The starting design is an 86-residue minibinder that lays its third and fourth helices against a VOC family protein from Thermoactinomycetaceae.

Target: MLHHVGIEVRNLQRSIQFYRKWFGFLVERTEILGGERLAFLKLNDFRIELVEDYPRSSGFSIVHLAFQVKDLKKTIEEMKKQGLKITEPVAHLENGWRNAFIQGPDQEEIELIEFPDQ

Starting design: SDEDLSKYSDEEAIEILMKRLSEKLEAFKEARAKGEDTEAQRISLIESLVKTLARAPESHAKGKVSEKRLKKLRALMQDILKALNQ

The predicted pose of the binder on its target:
Amino acid sequence: MLHHVGIEVRNLQRSIQFYRKWFGFLVERTEILGGERLAFLKLNDFRIELVEDYPRSSGFSIVHLAFQVKDLKKTIEEMKKQGLKITEPVAHLENGWRNAFIQGPDQEEIELIEFPDQ
Amino acid sequence: SDEDLSKYSDEEAIEILMKRLSEKLEAFKEARAKGEDTEAQRISLIESLVKTLARAPESHAKGKVSEKRLKKLRALMQDILKALNQ
Repeated sequence: MLHHVGIEVRNLQRSIQFYRKWFGFLVERTEILGGERLAFLKLNDFRIELVEDYPRSSGFSIVHLAFQVKDLKKTIEEMKKQGLKITEPVAHLENGWRNAFIQGPDQEEIELIEFPDQ
Repeated sequence: SDEDLSKYSDEEAIEILMKRLSEKLEAFKEARAKGEDTEAQRISLIESLVKTLARAPESHAKGKVSEKRLKKLRALMQDILKALNQ
């Protein structure tokens, strides 16, 4: 299930105000995860994640899709068997999430997220 | 492809991307009406939408995209999100 679309931005607060003013997003929350300043913004059920990347490593903002998975380690093991490139291994985040990054067939960055059991 | 937009002004580039978004939206609606599996088209539409939205803040900060264009982009975004919720 798609959870959010991540966007790398140069200035987090400036971008938050832009998406609020011109596109009507509401701030769901702001966080620091893995040393990165970020904000989750929502418009109805559509979620974007603004991640501050300073200094920026590329010319335009990098966009990634993030999908929720039920069992991250099992999913990553199966993807490795299928020959997919794991670009960032499974990590534990400060908020209790686990995530990993893979490379899609067109070299796109894709995030996989597992939430704690309830 | 949308990656070679450097020869266009920022407003022209956003207009081109919005036209491509509109075409993707109509293709998605047509496939859904035919009962086809639209999951790949849904994901492609979402990705293209966000890439277009993400271009707007920097272009606007440079004075290179009008408020009128931003309002049109918002309207297109709302149409896409409405279609994705059906």

Binder helix 3 runs from the target's strand residues, including Val5, Ile7, Phe46 and Val63, to an aromatic patch formed by Phe18, Tyr19, Trp22 and Phe23. Helix 4 returns across that patch toward target Phe25 and Leu43. Nothing here has been made or tested, so all structures and binding effects are predictions. Each round mutates the baseline, the best binder so far.

Problem: How does Leu70Val, in helix 4, fare?

Solution: It comes out far behind in the prediction. Leu70 rests on target Phe18 and Trp22, whereas the variant has no reliable placement. Valine is shorter and less suited to helices, which may explain the loss.

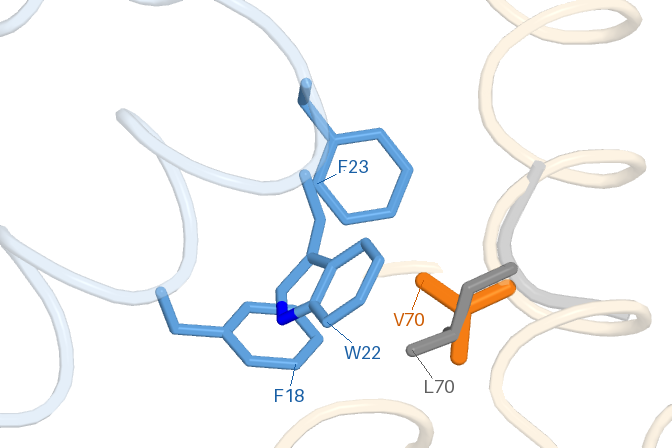
Leu70Val beside target Phe18, Trp22 and Phe23, with the old side chain gray, the new one orange and the target's residues blue. In every panel, a dashed line is a polar contact in that particular model; the description keeps to bonds found in a majority of the models.

Problem: What does Glu58Phe do in helix 3?

Solution: It underperforms badly in silico. Glu58 forms a salt bridge with target Arg56, which an uncharged ring cannot replace, and the modelled binding arrangement becomes uncertain.

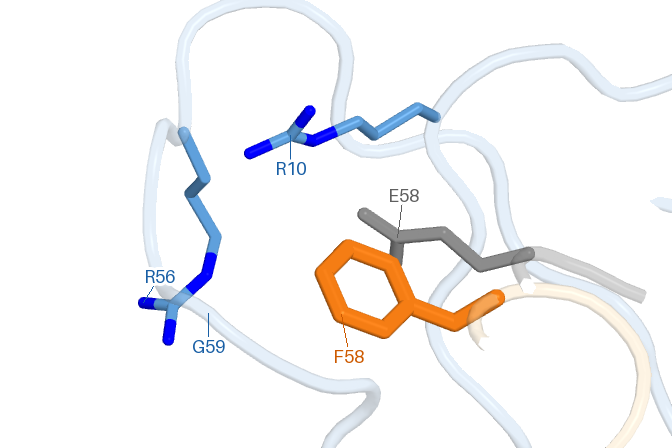
Glu58Phe with target Arg10, Arg56 and Gly59.

Problem: How about His60Phe, also in helix 3?

Solution: This comes out ahead in the prediction and becomes the baseline. Both rings lie against target Phe18 and Trp22, but the less polar phenylalanine probably suits these aromatic neighbors better.

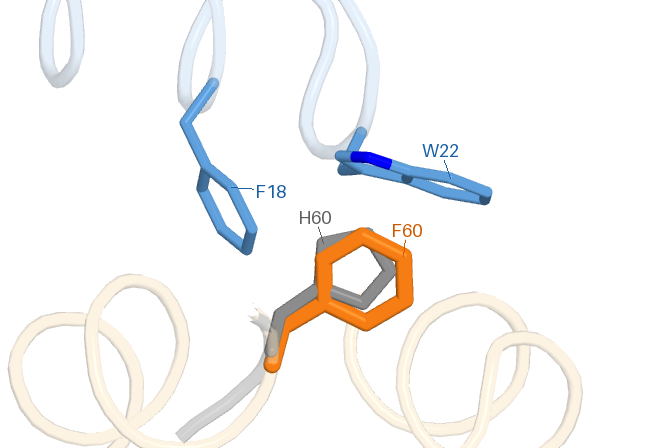
His60Phe with target Phe18 and Trp22.

Problem: What follows from Asp10Ser, in helix 2?

Solution: The variant underperforms in silico. Neither residue keeps a steady hold on the target. Binder Ala56 loses touch with target Phe23, but the contacts offer no direct explanation.

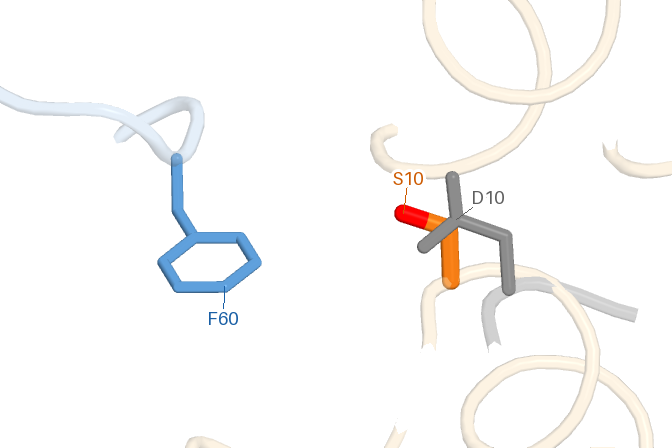
Asp10Ser with target Phe60.

Problem: How does Arg55His, in helix 3, compare?

Solution: The prediction puts it behind. Neither side chain engages the target consistently, and binder Ala56 again leaves target Phe23. The cause is unclear.

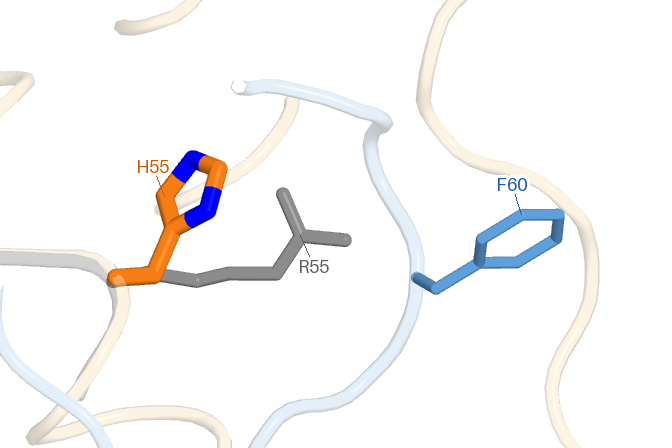
Arg55His with target Phe60.

Problem: What happens with Arg74Gln, in helix 4?

Solution: It falls far behind in the prediction. Glutamine still meets target Phe23, as arginine does, though binder Ala56 no longer reaches that ring. Arginine's length or charge may matter, but the contacts hardly account for so large a drop.

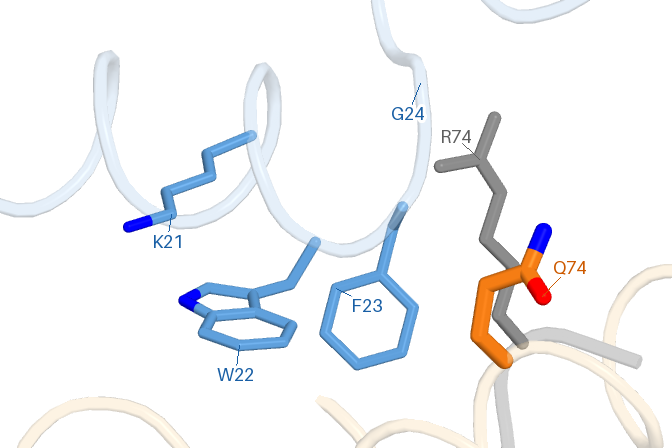
Arg74Gln with target Lys21, Trp22, Phe23 and Gly24.

Problem: Where does Lys51Tyr, in helix 3, land?

Solution: Behind the baseline, in the prediction. Lysine's flexible chain lies along target Val63, which the stiffer tyrosine only grazes. Binder Glu47 also nears target Glu108, a potentially repulsive pairing, and the contact of binder Ala56 with target Phe23 disappears.

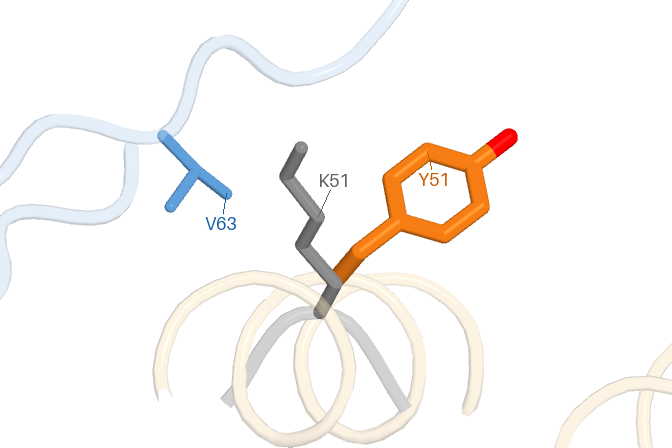
Lys51Tyr with target Val63.

Problem: What is the effect of Ala54Met, in helix 3?

Solution: It underperforms by a wide margin in silico. Ala54 sits against target Ile7, and with methionine no dependable complex emerges. The space may admit only a small side chain.

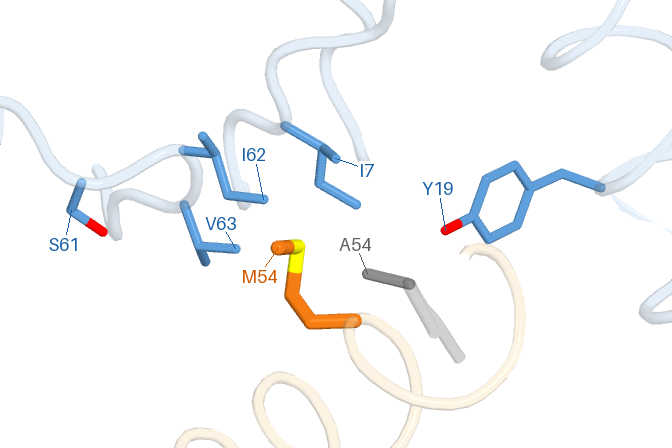
Ala54Met with target Ile7, Tyr19, Ser61, Ile62 and Val63.

Problem: How does Leu73Pro, in helix 4, turn out?

Solution: The prediction leaves it far behind. Leu73 leans on target Phe23, and the variant cannot be placed with confidence. Proline removes that hydrophobic reach and may also distort the helix.

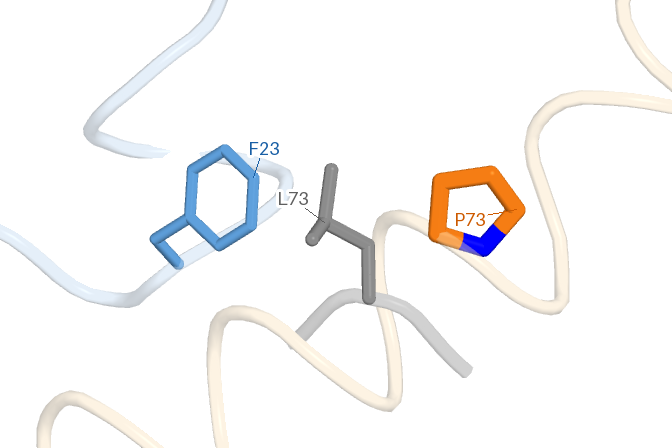
Leu73Pro with target Phe23.

Problem: What about Met77Val, further along helix 4?

Solution: It underperforms in silico. Methionine spans target Phe23, Phe25 and Leu43, while valine reaches only Phe23, suggesting that length matters. Binder Lys51 and Ala56 also lose target Val63 and Phe23, respectively, and binder Glu47 approaches the like-charged target Glu108.

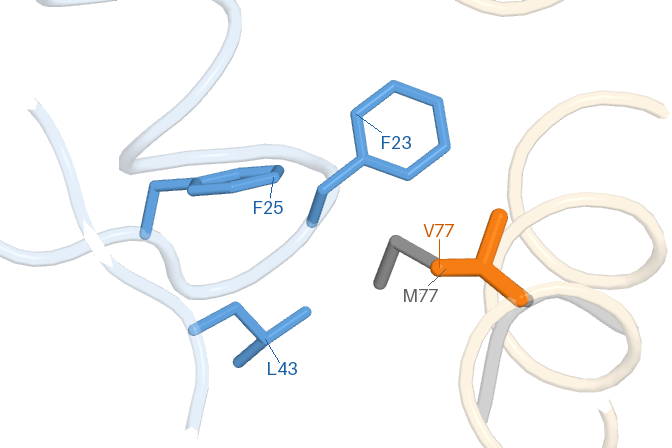
Met77Val with target Phe23, Phe25 and Leu43.

Problem: What comes of Ala56Ile, in helix 3?

Solution: This one comes out behind in the prediction. Alanine touches target Phe18 and Phe23, but isoleucine keeps only Phe18. Its branched bulk may fit poorly between the rings.

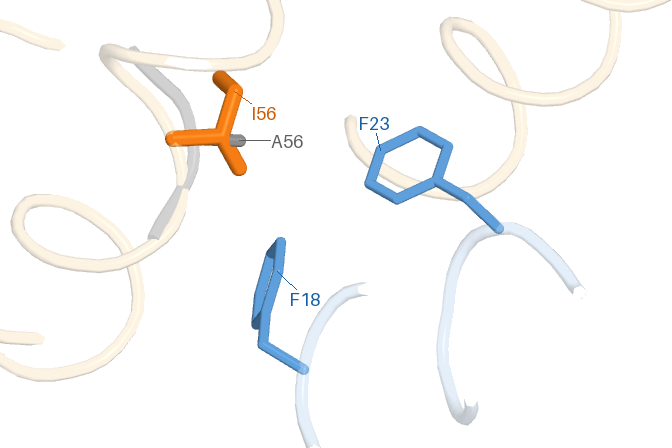
Ala56Ile with target Phe18 and Phe23.

Problem: How does Leu73Lys perform in helix 4?

Solution: In silico, it underperforms severely. Lysine puts a charge where leucine meets target Phe23, and the placement becomes unreliable. Since lysine suits helices well, this and the proline result together suggest a need for hydrophobic packing here.

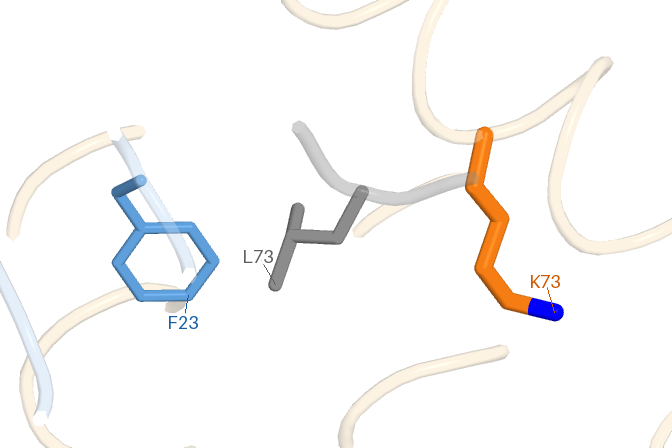
Leu73Lys, overlaid on the earlier design's pose, with target Phe23.

Problem: What does Glu67Ser, in helix 4, bring?

Solution: It comes out far behind in the prediction. Glu67 lies against target Trp22, and the serine variant finds no convincing position. Serine may be too short to cover the ring, or may weaken the helix.

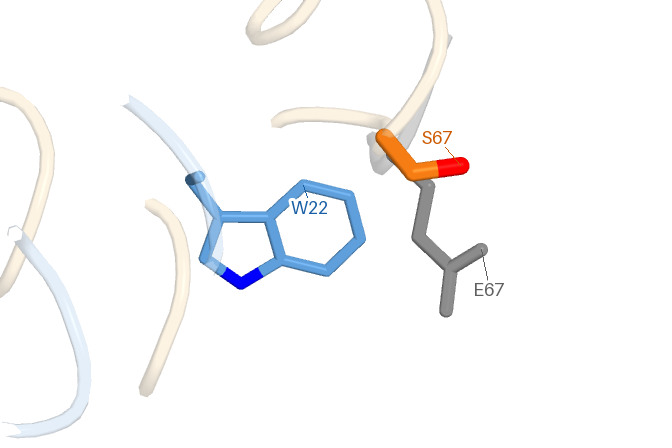
Glu67Ser with target Trp22.

Problem: How does Pro57Ala, in helix 3, fare?

Solution: It outperforms the baseline in silico and is carried forward with His60Phe. Alanine retains proline's contacts with target Phe18 and Tyr19. Binder Ile43 gains target Leu65, binder Leu53 packs against target Tyr19, and binder Glu58 hydrogen-bonds to target Ser61, while binder Ala56 leaves target Phe18 and Phe23. Removing proline's backbone constraint plausibly lets the helix settle differently.

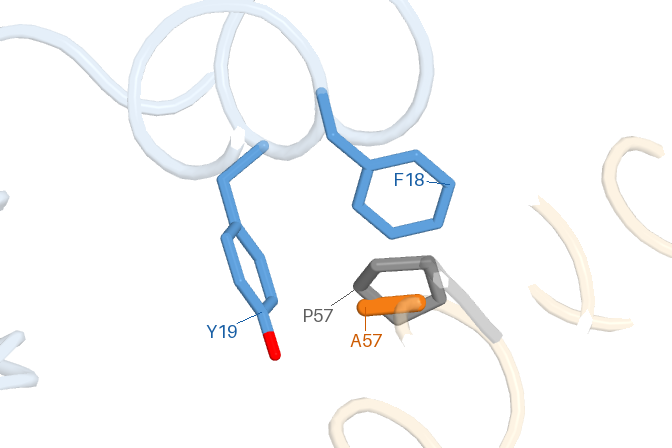
Pro57Ala with target Phe18 and Tyr19.

Problem: What do Glu47Met in helix 3 and Arg74Ala in helix 4 do together?

Solution: The pair comes out behind in the prediction. Met47 keeps target Leu65 and adds Val63. Arg74 touches target Trp22 and Phe23 in this baseline, but alanine retains only Phe23. Binder Leu49 and Ala54 also lose target Phe46 and Ile7, respectively. Shortening Arg74 may be costly, as with glutamine, but the two mutations' effects cannot be separated.

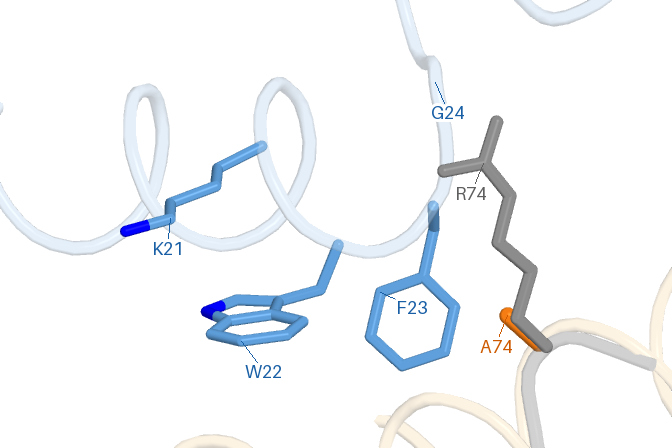
Arg74Ala with target Lys21, Trp22, Phe23 and Gly24.

Problem: What about Ile43Leu together with Arg55Phe, both in helix 3?

Solution: The pair outperforms in silico and becomes the baseline. Binder Leu43 keeps target Phe67 but gives up Leu65. Arg55 now rests on target Phe60, and phenylalanine does too, perhaps offering a better hydrophobic match than arginine or the earlier histidine. Binder Glu47, Leu49 and Ala54 lose target Leu65, Phe46 and Ile7, respectively. These losses leave the gain unexplained, and neither mutation can be credited alone.

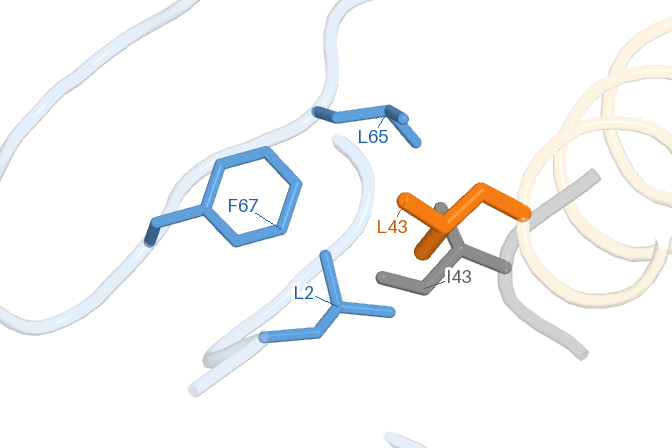
Ile43Leu with target Leu2, Leu65 and Phe67.

The best design carries Ile43Leu, Arg55Phe, Pro57Ala and His60Phe. It comes out far ahead of the start in the prediction, with a confidently modelled interface.

Final design: SDEDLSKYSDEEAIEILMKRLSEKLEAFKEARAKGEDTEAQRLSLIESLVKTLAFAAESFAKGKVSEKRLKKLRALMQDILKALNQ

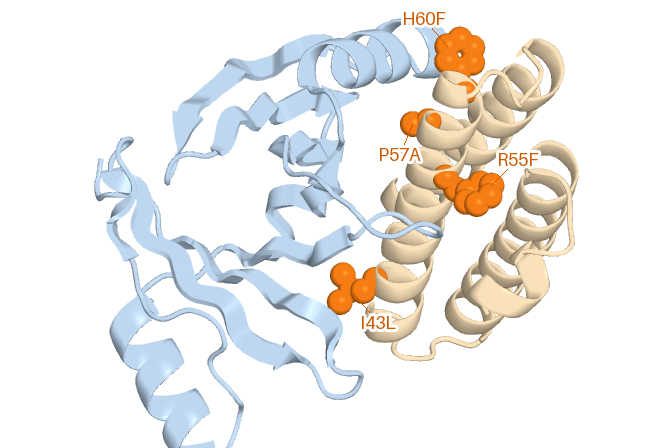
The final complex, with the target pale blue, the binder pale orange and side chains that differ from the start as orange spheres.

The predictions favor a binder that covers the target's aromatic patch with well-fitted side chains. That means phenylalanine at binder position 60 and leucine at 70 against target Phe18 and Trp22, alanine at 57 against Phe18 and Tyr19, leucine at 73 against Phe23, and a long methionine at 77 reaching Phe23, Phe25 and Leu43. Binder Ile46, Val50, Leu53 and Leu81 supply further hydrophobic contact, though no round varies them. Binder Leu43 and Phe55, on target Phe67 and Phe60, are favored as a pair.

Long charged residues also have their place. Binder Glu58 forms salt bridges with target Arg10 and Arg56 in the final model, while binder Lys51, Glu67 and Arg74 lie against target Val63, Trp22 and Phe23, respectively. The predictions disfavor bulk at binder positions 54 and 56, shorter side chains at 67, 70, 74 and 77, aromatic rings at 51 and 58, proline at 57 or 73, and lysine at 73.